Designing an antibody Fv against a Copia-like domain from Brassica oleracea

The binder covers a mostly helical surface where nonpolar side chains lie among lysines and acidic residues. That surface belongs to the retrotransposon Copia-like N-terminal domain-containing protein of Brassica oleracea var. oleracea. Every structure and binding verdict here comes from computation, and none from experiment.

Target sequence: MANIEKLQFPALKITGESYIGWVTNVKPYIVMKKITETVKIGNKSSPEHIAEAIIFLKKHLDENLTHDYARVEDSAELWQTLKERFDNQREVNLPHAL

Starting Fv: VH: EVQLVESGGGLIQPGGSLRLSCAASGLTFKKYIFSWVRQAPGKGLEWVSVIYPDGPTHYADSVKGRFTISRDNSKNTLYLQMNSLRAEDTAVYYCARANPALHSWGQGTLVTVSS VL: DIQMTQSPSSLSASVGDRVTITCQASQDLLDWLNWYQQKPGKAPKLLIYDATNLQTGVPSRFSGSGSGTDFTFTISSLQPEDIATYYCQQVWSPEQTFGQGTRLEIK

Co-folded model of the target and the binder:
């Protein structure tokens, strides 16, 4: 691994104010790569797809957040944990209508 | 203010070709994803194609092999090259900035494919 | 491709009524579903992104709910200017498929 890629967009800051912008930039990438299953809890994604997702997610965290989540190896766990920590736009999820 | 303006629509015979353009302003064009969405008269919205900043493209099955989406970052312009046109391609064609929701839409350009 | 099925295909309601439109996906989208409004002769307009988030400048009478495969769009108190066709759209895959639309009219 000879090259460090330039960030495609600003990293998520530990202060959390950039969360909406960060999600907006991350989603199109994982859609483009067809690895969206890797962010669902309980997914059956290949280790290669999970690694691609976790590397991309962590690459776009600031240094303090990267340290906080260094031991997380599951991309779905990371995605959900960041959402729970930083997503303040919604007060309560409504029950799923079945 | 983001503005998207489509042009290049018109009347064409089946089997013909057209190139649609979408001129963009009020944004850093090269950073964004763009889509083409079409709407046949009296019908619903149909996604046509998407292009990502780093070049990847995807197409609806109904247009794959006949349509080509492209971008010119130096001119802030999105293109849709449409070849081998069929009557069922008759529609208003919209360009839209995707992220992934379609936040900004043009007003559309009409393509009519008719003998 | 992910199939998106909207219900009903058309609807008539009175000013002040609560209006509900549903969208079903052929697979689990999490909350990666958007709602658009298209008034006659106009381009579509984003109302709700990611199932529940109201786009800036959209009136609070519009709301969305659901996740997974079942999603609901609600107008809490219908206004005359809400005459339009409403579309859901999945953004789980690059294909970005739309539902077939729900045409809303005022009685």

Binder residues are marked HC for the heavy chain or LC for the light chain, and unmarked residues belong to the target. Numbering runs sequentially along each chain, without an antibody numbering scheme. Each variant is built on the running best, initially the starting Fv, and compared with it.

Q: What does LC W92D, in CDR-L3, do?

A: It is predicted to bind worse and is dropped. The tryptophan hydrogen-bonds to T36 and rests against T36, E37 and K40, whereas aspartate keeps only a salt bridge to K40. The charge pair apparently cannot replace that broad contact.

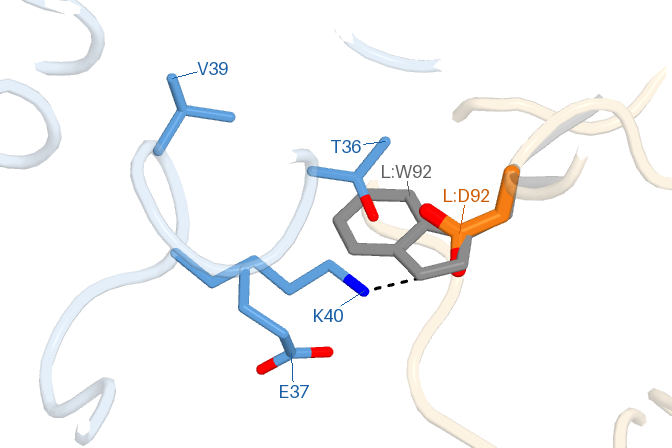
LC W92D beside target T36, E37 and K40, with the old side chain gray, the new one orange and target residues blue. These views use one predicted model apiece and draw its polar contacts as dashes; the description keeps to bonds found in a majority of the models.

Q: How does LC N53Q, in CDR-L2, fare?

A: The swap is predicted to be neutral and is not kept. Asparagine lies against R90, while the longer glutamine only grazes I20 and R90, suggesting that little depends on the original contact.

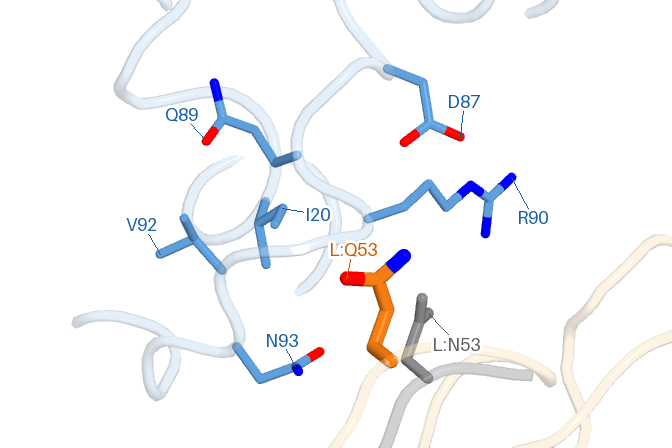
LC N53Q near target I20, D87 and R90.

Q: What about LC N53F at the same position?

A: It scores about level with the running best, so asparagine stays. The ring reaches I20 and L94 as well as R90. Those nonpolar partners suit phenylalanine, but the added contact brings no predicted gain.

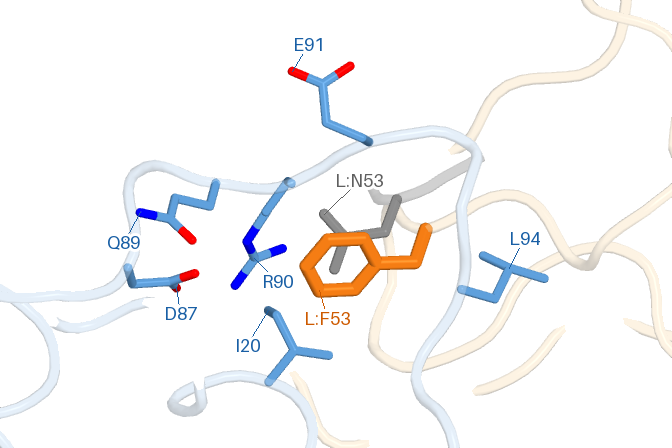
LC N53F with target I20, R90 and L94.

Q: What follows from LC L30P/D50N/S93T, which touches each light-chain CDR?

A: This variant is far less likely to bind, by the model, and is discarded. Beforehand, LC L30 leans on K40, LC D50 forms a salt bridge with K27, and LC S93 brushes V31. Afterward, the Fv cannot be placed reliably, so the new contacts are unknown. Losing the charge or constraining CDR-L1 with proline could matter, but neither is isolated.

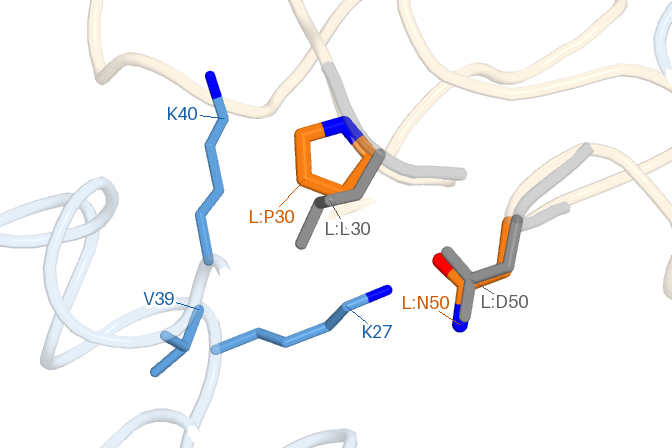
LC D50N and LC L30P, overlaid on the earlier design's pose, near target K27, V39 and K40.

Q: How does LC P94D, in CDR-L3, compare?

A: Predicted binding is essentially unchanged, and proline stays. Contact with V31 and K34 gives way to a salt bridge with K34, while LC Y49 gains contact with I20 and LC D50 settles against K27. The gains and losses may simply cancel.

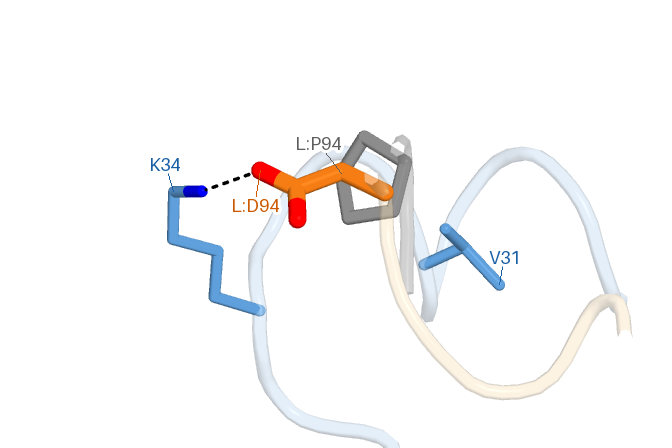
LC P94D beside target V31 and K34.

Q: What is the effect of HC P56W, in CDR-H2?

A: It is predicted to stabilize the complex and becomes the running best. Both residues touch M32, but tryptophan offers the flexible, nonpolar methionine a broader face, which plausibly helps. HC Y52 also gains a hydrogen bond to the P28 backbone, although LC P94 loses touch with K34.

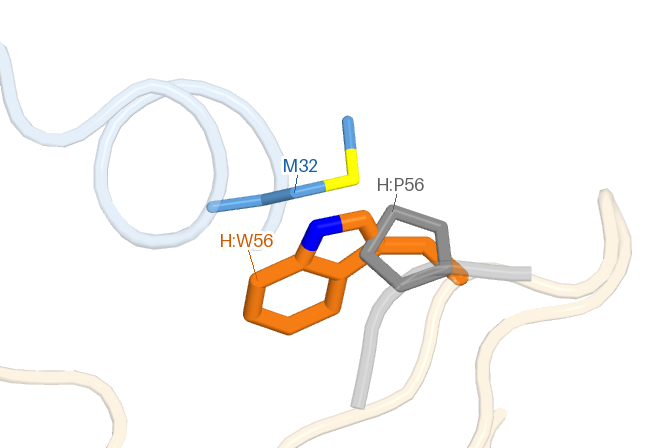
HC P56W next to target M32.

Q: What happens with HC W56N/P100W plus LC W92D?

A: The variant scores far below the running best and is set aside. HC N56 still meets M32, but HC W100, in CDR-H3, touches T24 where proline touched P28. LC D92 bonds to T36 through backbone and pairs with K40, yet sits near the like charge of E37.

The pose shifts, taking HC Y52 off P28 and HC N99 off T24, and new contacts with M32 and K34 do not compensate. LC W92D was unfavorable alone, but each swap's share here is unknown.

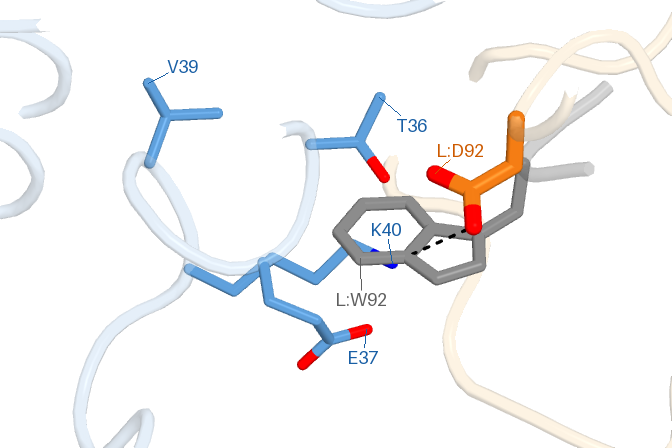
LC W92D in this variant, with target T36, E37 and K40.

Q: Where does LC N53Y leave the design?

A: It leaves predicted binding about the same and is not adopted. In the running best this asparagine has no consistent partner. Tyrosine lies against I20 and R90 and hydrogen-bonds to D87, a sensible chemical match that earns no clear advantage.

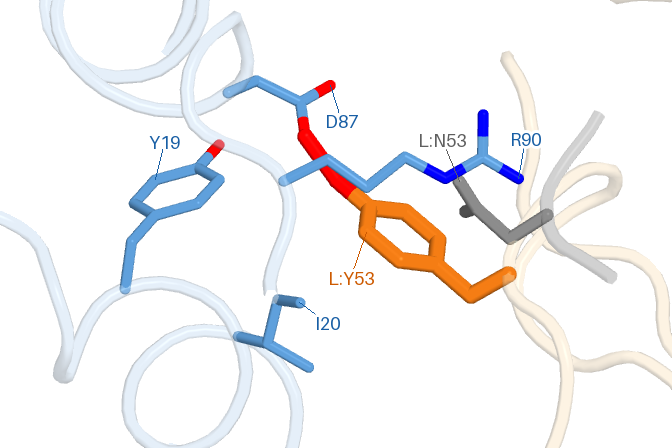
LC N53Y among target I20, D87 and R90.

Q: How does LC D28Y/Y49E/N53Q fare?

A: The combination is predicted to be deleterious and is dropped. In CDR-L1, LC Y28 still touches K40 but lacks the aspartate's charge and the earlier backbone hydrogen bond. Framework position LC 49 goes from grazing I20 to grazing R90, and LC Q53 gains contact with R90. The pose moves, and LC L30 leaves K40. Since LC N53Q was neutral earlier, the other swaps are likelier causes.

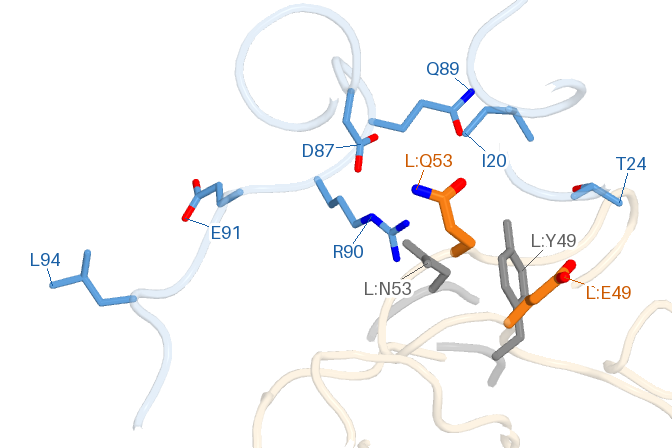
LC N53Q and LC Y49E near target I20, D87 and R90.

Q: What does LC L30F, in CDR-L1, do?

A: It is predicted to bind much worse, so leucine stays. Leucine rests on K40, whereas phenylalanine meets W79 instead. The rigid ring may fit poorly in leucine's place, though this contact change alone does not explain so large a drop.

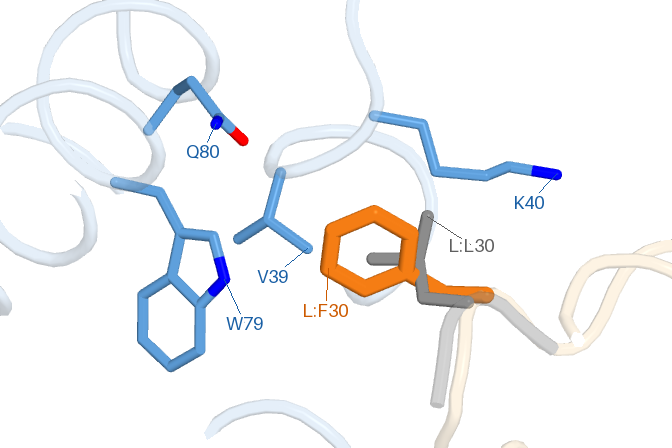
LC L30F with target V39, K40 and W79.

Q: What comes of HC Y32Q/P100L plus LC W92L?

A: Together they are predicted to be neutral, and none is carried forward. HC 32, in CDR-H1, has no lasting contact either way. HC L100 adds K27 and V31 to proline's contact with P28. LC L92 keeps touching T36 and K40 but loses E37 and the T36 hydrogen bond, while LC P94 regains K34. Leucine may be an adequate nonpolar substitute at LC 92, or other gains may mask a loss.

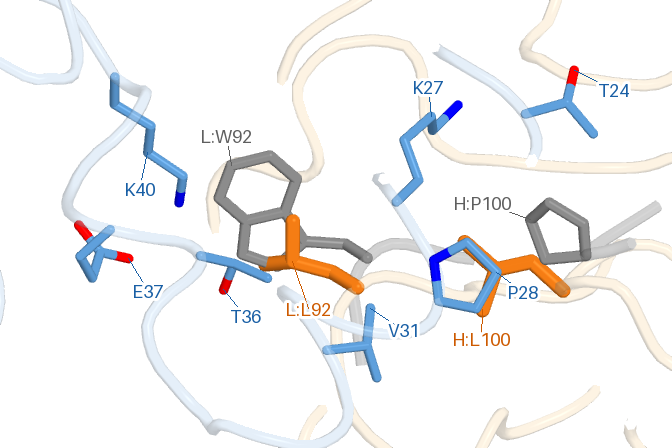
LC W92L and HC P100L with target K27, P28, V31, T36 and K40.

Q: How does LC W32F, in CDR-L1, compare?

A: This variant is more likely to bind, by the model, and takes over as the running best. Phenylalanine keeps the tryptophan's contacts with K27, I30, V31 and W79, giving up T36. LC L30 now reaches V39, and LC D50 lies against K27. The smaller ring may let its neighbors settle closer to this largely nonpolar patch.

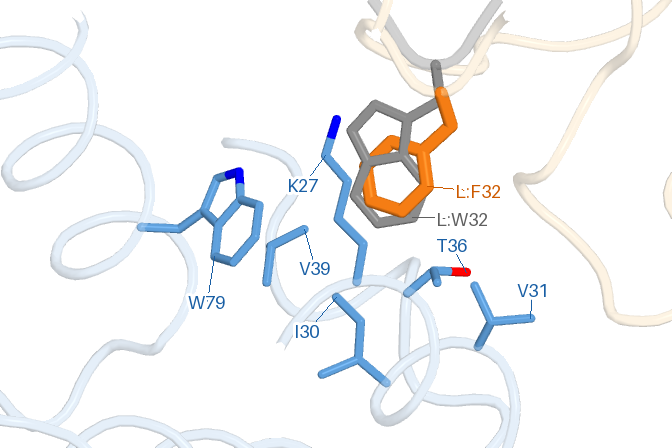
LC W32F among target K27, I30, V31, T36 and W79.

Q: What is the result of HC A98S/P100G plus LC N53Y?

A: The variant scores above the running best and replaces it, with all three swaps carried forward. HC 98 has no steady partner before or after. HC G100 only skims T24 and P28, where proline rested on P28, and HC N99 gains contact with N25. LC 53 goes from brushing I20 to lying against I20 and D87, with a hydrogen bond to D87.

Glycine may free CDR-H3 to adjust, but no swap can take the credit. LC N53Y alone was neutral on an earlier background.

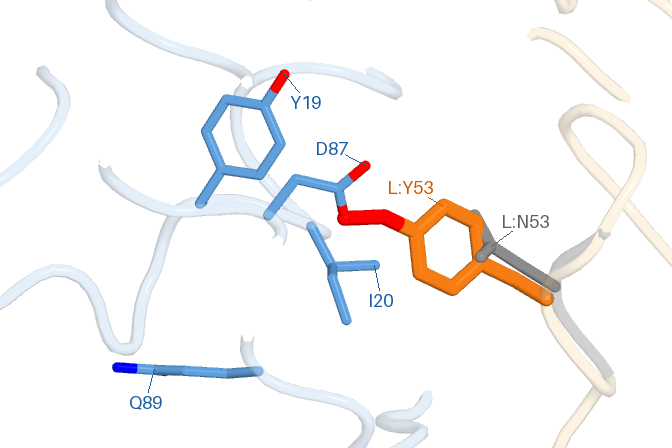
LC N53Y in this variant, near target Y19, I20 and D87.

Q: What about HC H103F, in CDR-H3?

A: It scores roughly even with the running best and is not kept. Histidine has no stable contact, and phenylalanine reaches T24. A small, partly polar threonine probably offers the ring little to bury.

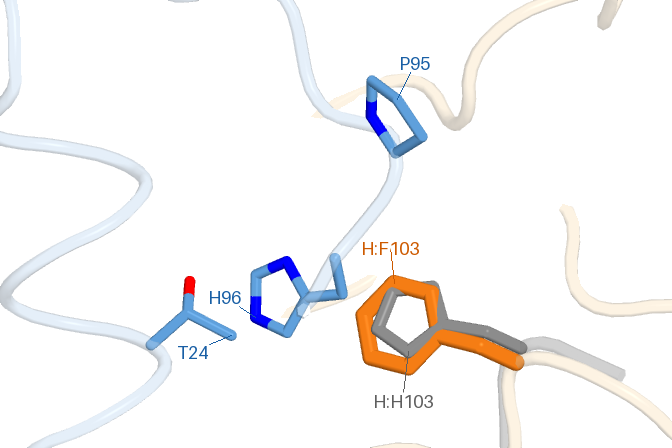
HC H103F with target T24, P95 and H96.

Q: What does HC L102F, in the same loop, do?

A: Its predicted effect is neutral, and leucine remains. Neither side chain engages the target consistently. HC N99 loses its hydrogen bond and other contact with N25, so that interaction may not be essential.

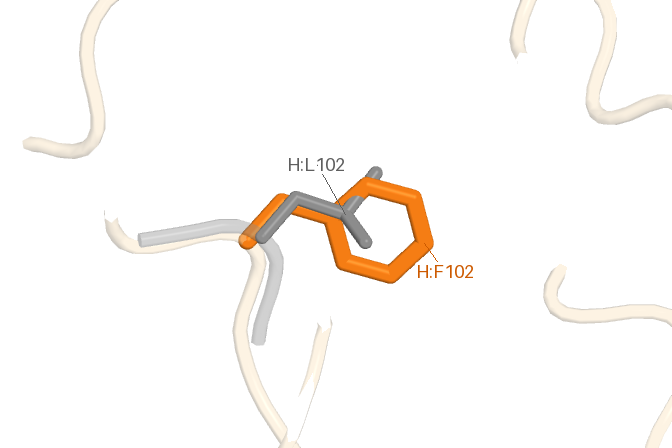
HC L102F, with no target residue near enough to draw.

Q: How does HC H58D, in CDR-H2, fare?

A: It is predicted to bind about equally well, so histidine stays. Neither residue holds a target contact, which probably leaves the new charge without a partner.

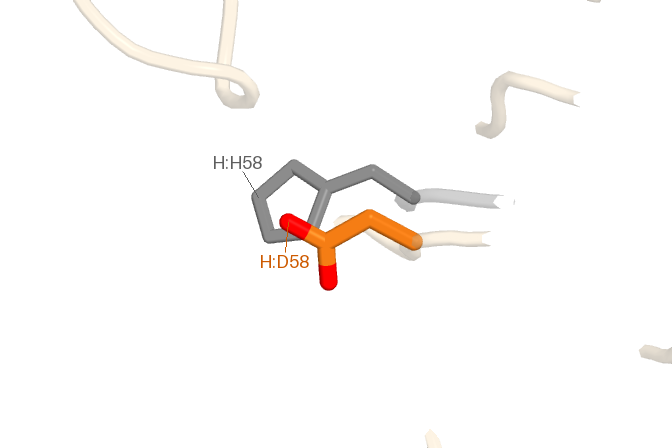
HC H58D, with no target residue in drawing range.

The overall best carries HC P56W/A98S/P100G and LC W32F/N53Y. It is predicted to bind far better than the starting Fv, and its interface is modelled with confidence.

Final Fv: VH: EVQLVESGGGLIQPGGSLRLSCAASGLTFKKYIFSWVRQAPGKGLEWVSVIYPDGWTHYADSVKGRFTISRDNSKNTLYLQMNSLRAEDTAVYYCARSNGALHSWGQGTLVTVSS VL: DIQMTQSPSSLSASVGDRVTITCQASQDLLDFLNWYQQKPGKAPKLLIYDATYLQTGVPSRFSGSGSGTDFTFTISSLQPEDIATYYCQQVWSPEQTFGQGTRLEIK

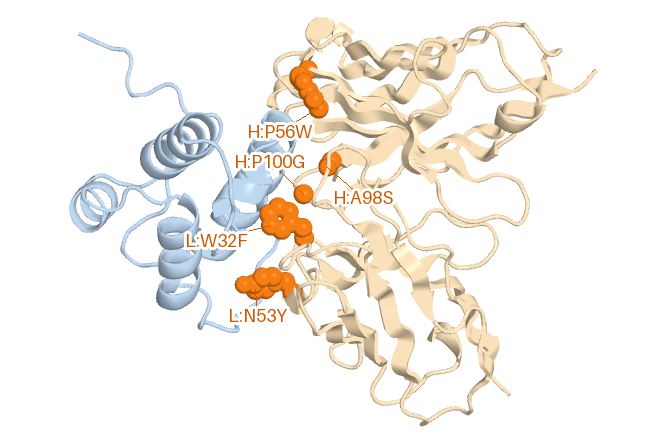
The whole final complex, with the target pale blue, the binder pale orange and side chains that differ from the start as orange spheres.

For this target, the predictions favor aromatic side chains sized to their sites: phenylalanine at LC 32 against K27, I30, V31 and W79, and tryptophan at HC 56 against M32. They also favor keeping leucine at LC 30 by V39 and K40, and a large nonpolar residue at LC 92 by T36 and K40, with tryptophan the best supported.

Around these, the modelled interface has HC I33 and HC Y52 on P28, LC D28 at K40, LC D31 paired with K27 and K83, and LC D50 paired with K27, though none is tested alone. Serine at HC 98, glycine at HC 100 and tyrosine at LC 53 are favored only as a set.

The predictions argue against phenylalanine at LC 30 and aspartate at LC 92, and less directly against the combinations that remove LC D28 or LC D50. They show no clear reward for lone swaps at LC 53, LC 94, HC 58, HC 102 or HC 103, even where a new contact forms.